# Antibody Fv designs against hydrogenase assembly protein HupF

Target, HupF from Nonomuraea (possibly one domain): MGAGARVPGVGGGQVTGDGEAAPSCDSCVTCGDVAARVRVVGLLPDGLALAGTGAGTEEISVALVEARVGDTVLVHAGEAIAVVERAGA

Starting Fv: VH: EVKLVESGGDLVKPGGSLKLSCAASGFTFSDYFMSWVRQTPDKRLEWVATIYSAEGNTYYPDSVKGRFTISRDNAKNTLYLQMSSLKSEDTAMYYCARNDEESPGVFDYWGQGTTVTVSS VL: DIELTQSPSSLTVTAGEKVTMSCKSSQSLYKFVRKKDYLTWYQQKPGQPPKLLIYWASTRESGVPDRFTGSGSGRDFTLTISSVQAEDLAVYYCQNSSNYPYTFGAGTKLELK

Structure prediction before any mutation:
Amino acid sequence: MGAGARVPGVGGGQVTGDGEAAPSCDSCVTCGDVAARVRVVGLLPDGLALAGTGAGTEEISVALVEARVGDTVLVHAGEAIAVVERAGA
Amino acid sequence: EVKLVESGGDLVKPGGSLKLSCAASGFTFSDYFMSWVRQTPDKRLEWVATIYSAEGNTYYPDSVKGRFTISRDNAKNTLYLQMSSLKSEDTAMYYCARNDEESPGVFDYWGQGTTVTVSS
Amino acid sequence: DIELTQSPSSLTVTAGEKVTMSCKSSQSLYKFVRKKDYLTWYQQKPGQPPKLLIYWASTRESGVPDRFTGSGSGRDFTLTISSVQAEDLAVYYCQNSSNYPYTFGAGTKLELK
Repeated sequence: MGAGARVPGVGGGQVTGDGEAAPSCDSCVTCGDVAARVRVVGLLPDGLALAGTGAGTEEISVALVEARVGDTVLVHAGEAIAVVERAGA
Repeated sequence: EVKLVESGGDLVKPGGSLKLSCAASGFTFSDYFMSWVRQTPDKRLEWVATIYSAEGNTYYPDSVKGRFTISRDNAKNTLYLQMSSLKSEDTAMYYCARNDEESPGVFDYWGQGTTVTVSS
Repeated sequence: DIELTQSPSSLTVTAGEKVTMSCKSSQSLYKFVRKKDYLTWYQQKPGQPPKLLIYWASTRESGVPDRFTGSGSGRDFTLTISSVQAEDLAVYYCQNSSNYPYTFGAGTKLELK
């Protein structure tokens, strides 16, 4: 999985010829060189987390921030670099 | 010792509904994602549902989405699967499974299963 | 969806033999954040639920004997049992644990003479 054009960067969004197509299997919302805003939907040990995507979830590193479930984080190349919106706080 | 004990499997008619339960013990239930995985009569395994430990996010394959609902009661250490609009292809042994803490797509403990048969 | 193809569908061997079975994925299971291949192996003995053997392609679960070795990367994976024992009679399943939906191979049935 490398950098590449992730446009339109929603990853798992529903796109069909007439509204039914599944997302490409190459979609990766958090992997690219363009920072993406994603919601943290789960925390994992060792500074990792699950980010919600339209296709499901993606694993990201949250070692550089203090992320909580429900936060929106800015992710570049699999690394959360900022918390841009706190959940419930 | 981790234990997962399923119950509620039954014979039901197509279009019917059924709710499965899984009693968990031997670990801090509220800390773990939990899943249902089924084994059809031809011995194939199919993941059915996952529920997260916090906030209760849920995930399903297309084959059951909209018909099945996974839920949990952390105070009772119990996982549930509400099934509706049942079809013959839903006939299977249903296992309660615990998701691994480090790799949530991995099922590190399984119960003994409960059998659901959907038949006219 | 990621399809997993296991081969052979069944094996019959004598205790003490080395066995190798294959699992091939329709897509790469490698994830760069953790730098692991998200391929999991389960053992299911007759009348029992599946039991976790190996995750991340080659990491043995605690308590799994070291005669079980997982290997491979990307799309091609192998489970090897270096010296089969009588208690290894089971069906072995591989699983995509990388992306939803989580999918399983059809299994390889190991029988002993």

Structures and outcomes alike are computed, with each effect drawn from comparing modelled interfaces rather than from measurement.

## Step 1: histidine in place of H:Phe33, phenylalanine in place of L:Tyr38

H:Phe33 rests on Leu50, and L:Tyr38 hydrogen-bonds to Glu59 (H: and L: mark the sequentially numbered heavy and light chains; unprefixed residues are the target's). With these replacements, the Fv is predicted to bind far more weakly, so the starting design remains the running best. No reliable pose emerges; a more polar ring against Leu50 or the missing hydroxyl could be responsible.

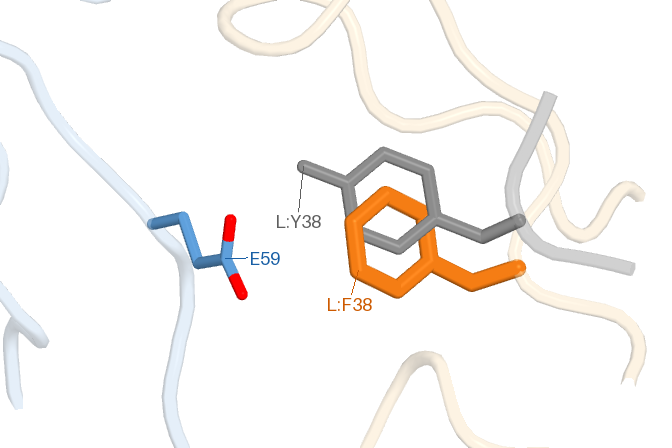
Phenylalanine in place of L:Tyr38 near Glu59, with the old side chain gray, the new one orange and target residues blue. These views use one predicted model apiece and draw its polar contacts as dashes; only those that persist from model to model count as bonds in the text.

## Step 2: isoleucine in place of L:Phe32

L:Phe32 lies against Cys31, Ala77 and Gly78. Predicted binding is reduced, and phenylalanine stays. The Fv shifts and isoleucine finds no lasting contact, perhaps lacking the ring's reach.

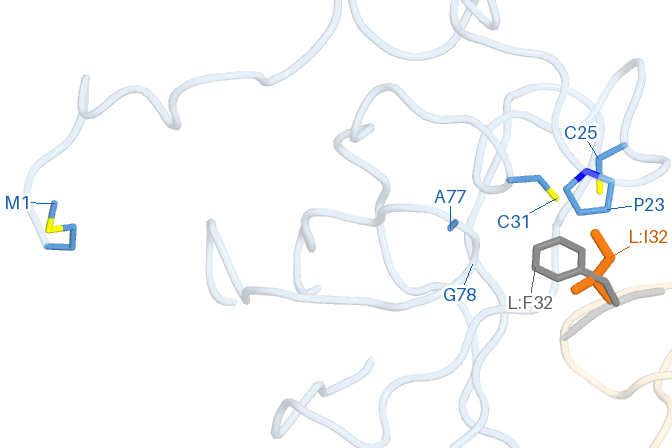
Isoleucine in place of L:Phe32, with Cys31, Ala77 and Gly78.

## Step 3: lysine in place of H:Tyr59, glutamine in place of H:Glu101

H:Tyr59 covers Gly56 and Thr57, while H:Glu101 touches Pro45. The pair is expected to leave the Fv much less able to bind, and is dropped. The docking is too uncertain to show which replacement matters.

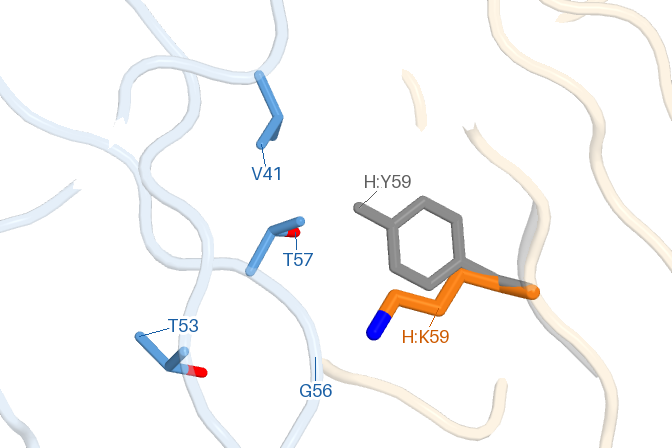
Lysine in place of H:Tyr59, laid onto the earlier pose, with Gly56 and Thr57.

## Step 4: serine in place of H:Tyr59, threonine in place of L:Val33

H:Tyr59 covers Gly56 and Thr57; L:Val33 touches Ile60 and Gly78. This variant is predicted to bind less avidly than the running best, which stands. Threonine hydrogen-bonds to Glu59, but serine loses touch with the target, and the shifted pose breaks L:Arg34's salt bridge to Glu59. These losses may outweigh the new bond.

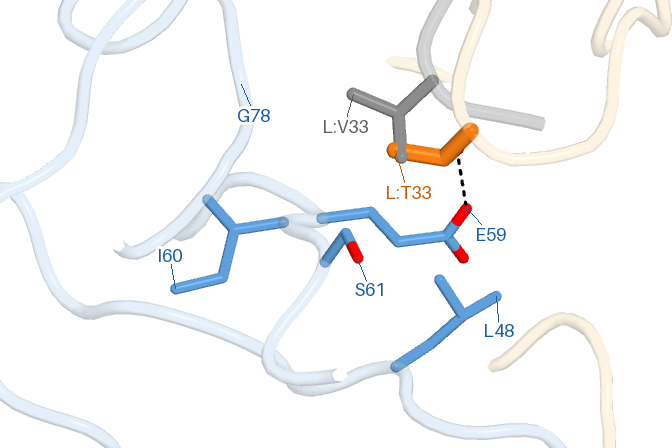
Threonine in place of L:Val33, with Leu48, Glu59 and Ile60.

## Step 5: tyrosine in place of H:Glu102, serine in place of L:Val33

H:Glu102 sits near the like-charged Asp46, and L:Val33 touches Ile60 and Gly78. The predicted effect is favorable, making this the running best.

Tyrosine settles on Pro45 and serine hydrogen-bonds to Glu59. L:Arg34 now pairs with Asp46 and bonds to the Pro45 backbone, and H:Asn57 meets Val41, though L:Phe32 leaves its original patch. Relieved repulsion and new polar contacts plausibly help, but neither replacement can be credited alone.

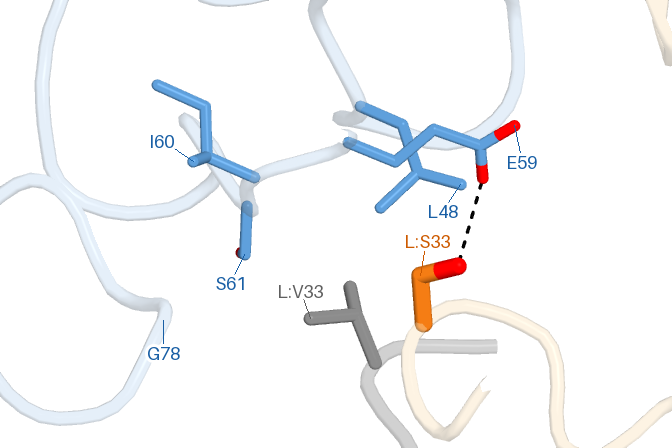
Serine in place of L:Val33, with Leu48, Glu59 and Ile60.

## Step 6: phenylalanine in place of H:Tyr52, asparagine in place of H:Tyr59

H:Tyr52 lies across Val41, Leu50 and Thr57; H:Tyr59 spans Ala55 to Thr57. The modelled variant binds far more weakly and is set aside. In a shifted pose, phenylalanine keeps those partners, while asparagine only grazes Gly56 and Thr57. Lost coverage of this loop is a possible cause.

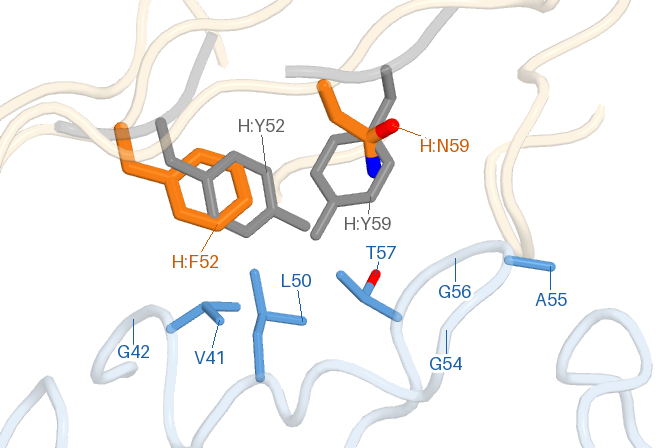
Phenylalanine in place of H:Tyr52 and asparagine in place of H:Tyr59, with Val41, Leu50, Gly56 and Thr57.

## Step 7: leucine in place of L:Ser33

L:Ser33 hydrogen-bonds to Glu59. Predicted binding is essentially unaltered, so serine stays. Leucine leans on Glu59 and Ile60, and L:Arg34 switches from Asp46 to Glu59 as the pose moves. The new contacts apparently offset the lost ones.

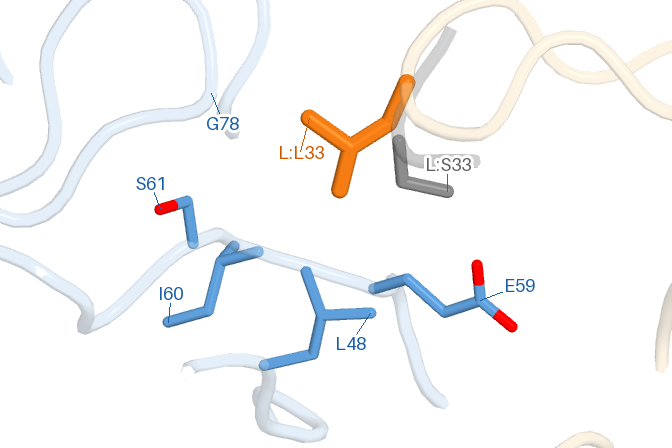
Leucine in place of L:Ser33, with Glu59 and Ile60.

## Step 8: lysine in place of H:Tyr59

H:Tyr59 spans Ala55 to Thr57. Lysine is expected to leave the Fv far less able to bind, and is not kept. It touches only Gly56, suggesting that a slender, charged chain poorly replaces a flat ring on this uncharged loop.

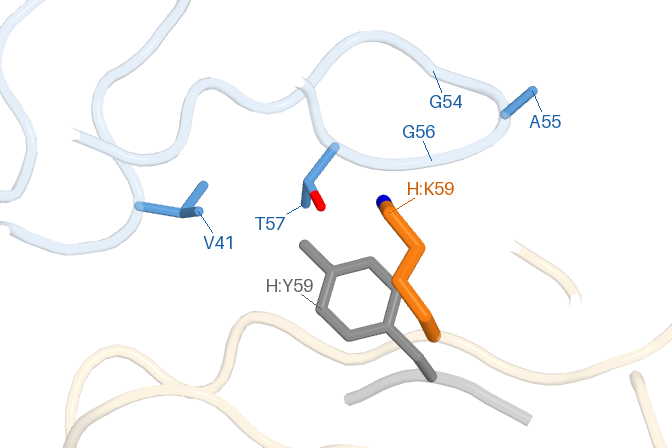
Lysine in place of H:Tyr59, with Ala55, Gly56 and Thr57.

## Step 9: isoleucine in place of H:Tyr102, lysine in place of L:Ser33

H:Tyr102 rests on Pro45, and L:Ser33 bonds to Glu59. The variant is predicted to bind much less avidly than the running best and is discarded. Although lysine could in principle pair with Glu59, no dependable pose forms, leaving the cause open.

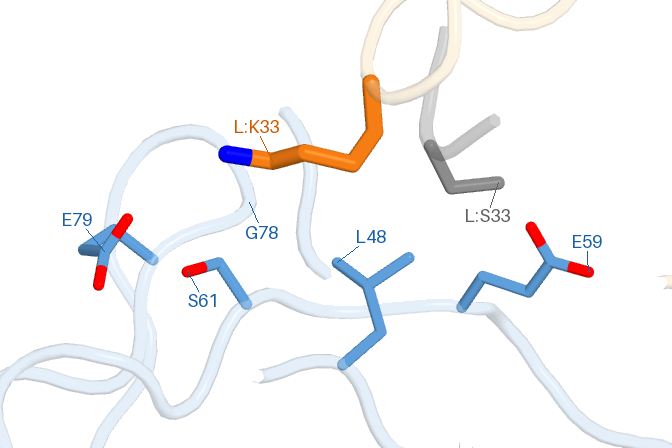
Lysine in place of L:Ser33, with Leu48, Glu59 and Glu79.

## Step 10: methionine in place of L:Tyr100

L:Tyr100 touches Gly56. The computed effect is favorable, and this variant becomes the running best. Methionine keeps that contact, while the pose adjusts and H:Pro104 reaches Leu50. The more flexible side chain may let the Fv seat more closely.

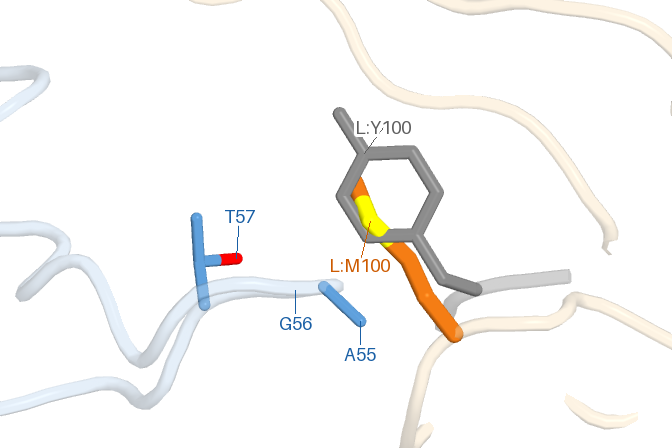
Methionine in place of L:Tyr100, with Ala55, Gly56 and Thr57.

## Step 11: leucine in place of H:Asn57, alanine in place of L:Tyr38

H:Asn57 touches Val41, and L:Tyr38 both lies against and bonds to Glu59. The Fv is predicted to bind far more weakly, and neither replacement is kept. No convincing pose remains. Alanine removes both ring and hydroxyl, though leucine may also contribute.

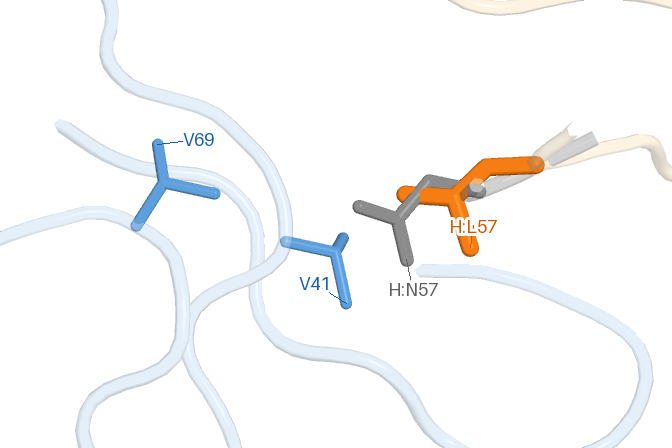
Leucine in place of H:Asn57, with Val41 and Val69.

## Step 12: leucine in place of H:Asn57, methionine in place of L:Arg34

H:Asn57 touches Val41; L:Arg34 engages Asp46, the Pro45 backbone and Leu48. Predicted binding is sharply reduced, so the running best holds. The docking is again uncertain. Methionine cannot form arginine's salt bridge, but the leucine shared with step 11 could equally be the cause.

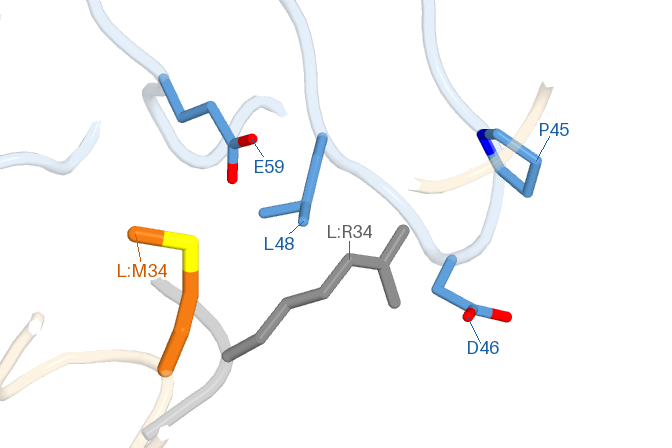
Methionine in place of L:Arg34, laid onto the earlier pose, with Pro45, Asp46 and Leu48.

## Step 13: phenylalanine in place of H:Tyr52, arginine in place of H:Tyr102

H:Tyr52 lies across Val41, Leu50 and Thr57, now also hydrogen-bonding to Thr57; H:Tyr102 rests on Pro45. The pair is expected to leave the Fv less able to bind, and both tyrosines stay. The new residues keep the same neighbors in a shifted pose, but the Thr57 bond disappears and arginine gains no salt bridge. Either replacement may be the cost.

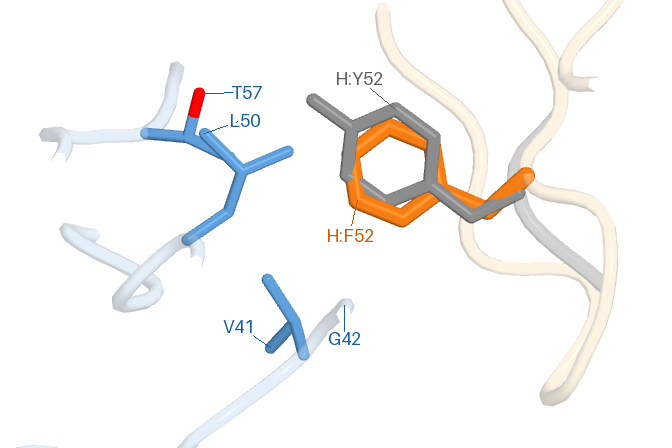
Phenylalanine in place of H:Tyr52, with Val41, Leu50 and Thr57.

## Step 14: phenylalanine in place of L:Tyr30

L:Tyr30 has no consistent target contact. The variant is predicted to bind about as well as the running best, which is retained. The pose moves, but phenylalanine also stays unengaged, so the hydroxyl seems dispensable.

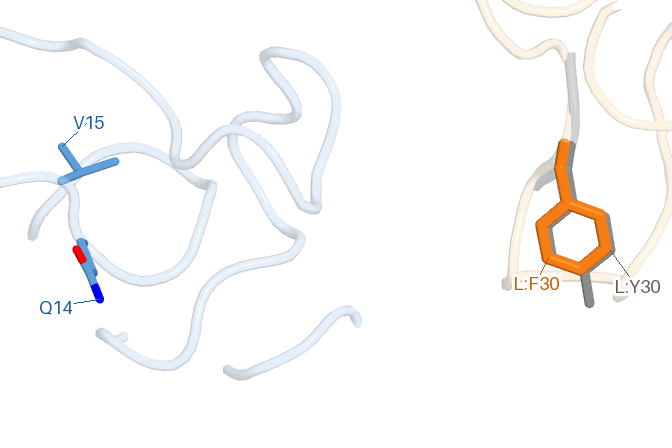
Phenylalanine in place of L:Tyr30, with Gln14 and Val15.

## Step 15: glutamate in place of L:Gln27, lysine in place of L:Tyr38

L:Gln27 has no regular target partner, while L:Tyr38 bonds to Glu59. The predicted effect is strongly unfavorable, and the pair is dropped. Lysine forms a salt bridge with Glu59, but the pose shifts, L:Ser33 leaves Leu48 and L:Arg34 loses its backbone bond. Glutamate brushes the like-charged Asp26. The new bridge apparently cannot offset these changes.

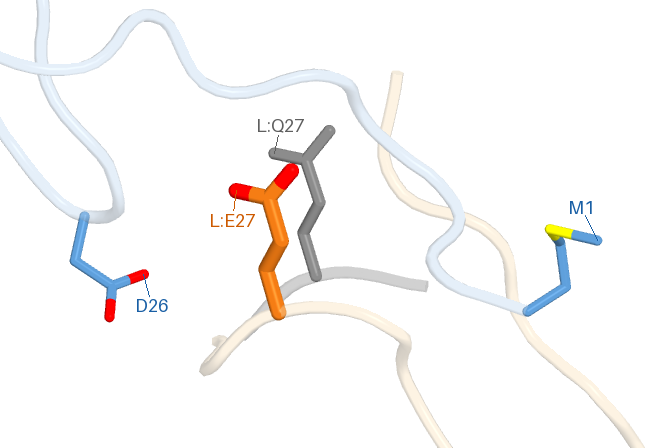
Glutamate in place of L:Gln27, with Met1 and Asp26.

## Step 16: arginine in place of H:Tyr59, alanine in place of H:Tyr102

H:Tyr59 spans Ala55 to Thr57, and H:Tyr102 rests on Pro45. The modelled variant binds more weakly and is not carried forward. Arginine bonds to the Gly54 and Gly56 backbone, and alanine still touches Pro45. However, the pose shifts and H:Tyr52 loses its Thr57 bond; this, or the missing rings, may explain the decline.

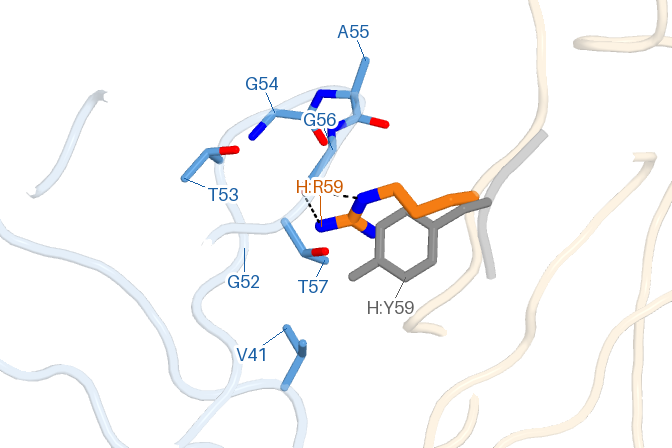
Arginine in place of H:Tyr59, with Gly54, Ala55, Gly56 and Thr57.

## Step 17: phenylalanine in place of H:Tyr59

H:Tyr59 spans Ala55 to Thr57. Predicted binding is reduced, so tyrosine stays. Phenylalanine keeps Gly56 and Thr57 but misses Ala55 as the pose shifts, suggesting that the hydroxyl adds useful reach.

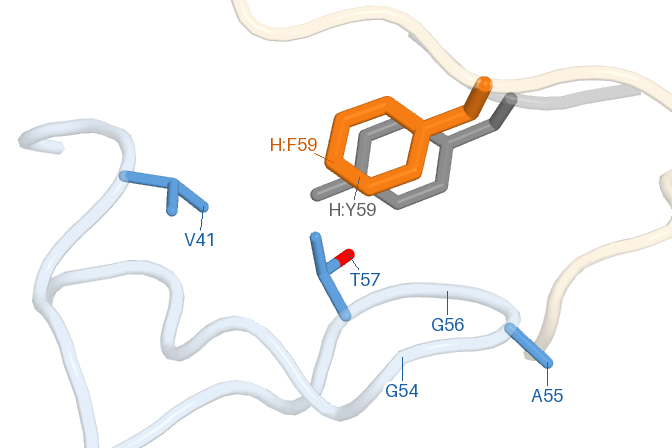
Phenylalanine in place of H:Tyr59, with Ala55, Gly56 and Thr57.

## The final design

The overall best comes from step 10, with tyrosine in place of H:Glu102, serine in place of L:Val33 and methionine in place of L:Tyr100. Its interface is confidently modelled, and it is predicted to bind far better than the starting Fv.

Final Fv: VH: EVKLVESGGDLVKPGGSLKLSCAASGFTFSDYFMSWVRQTPDKRLEWVATIYSAEGNTYYPDSVKGRFTISRDNAKNTLYLQMSSLKSEDTAMYYCARNDEYSPGVFDYWGQGTTVTVSS VL: DIELTQSPSSLTVTAGEKVTMSCKSSQSLYKFSRKKDYLTWYQQKPGQPPKLLIYWASTRESGVPDRFTGSGSGRDFTLTISSVQAEDLAVYYCQNSSNMPYTFGAGTKLELK

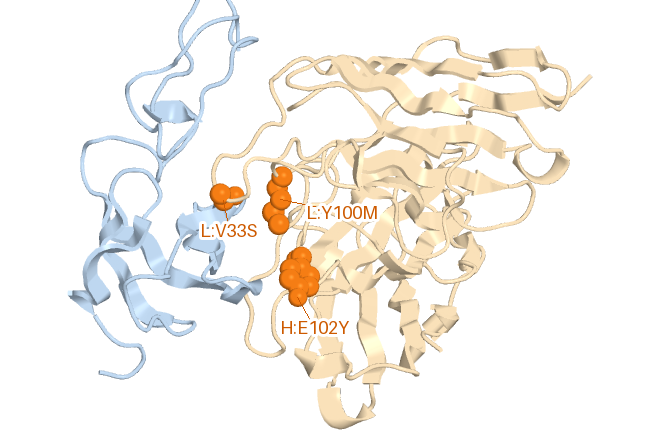
The final complex, with the target pale blue, the Fv pale orange and side chains that differ from the start as orange spheres.

## What HupF wants from a binder

The predictions favor rings over the largely nonpolar strand surface: H:Phe33 and H:Pro104 on Leu50, and H:Tyr52 across Val41, Leu50 and Thr57. The Ala55 to Thr57 loop prefers tyrosine at H:59, where even phenylalanine falls short, and flexible methionine over tyrosine at L:100.

Around Pro45 and Asp46, the favored arrangement is uncharged H:Tyr102 with positive L:Arg34. Glu59 takes hydrogen bonds from L:Tyr38 and L:Ser33, although leucine serves about equally at L:33. Support for H:Phe33, H:Tyr52, H:Tyr102, L:Arg34 and L:Tyr38 comes from paired replacements, so it is less certain.

The predictions argue against replacing H:Tyr59, especially with lysine, and more tentatively against an acid near Asp46, leucine at H:57 or giving up L:Tyr38. A new salt bridge or hydrogen bond is no guarantee of better predicted binding when existing contacts are lost with it.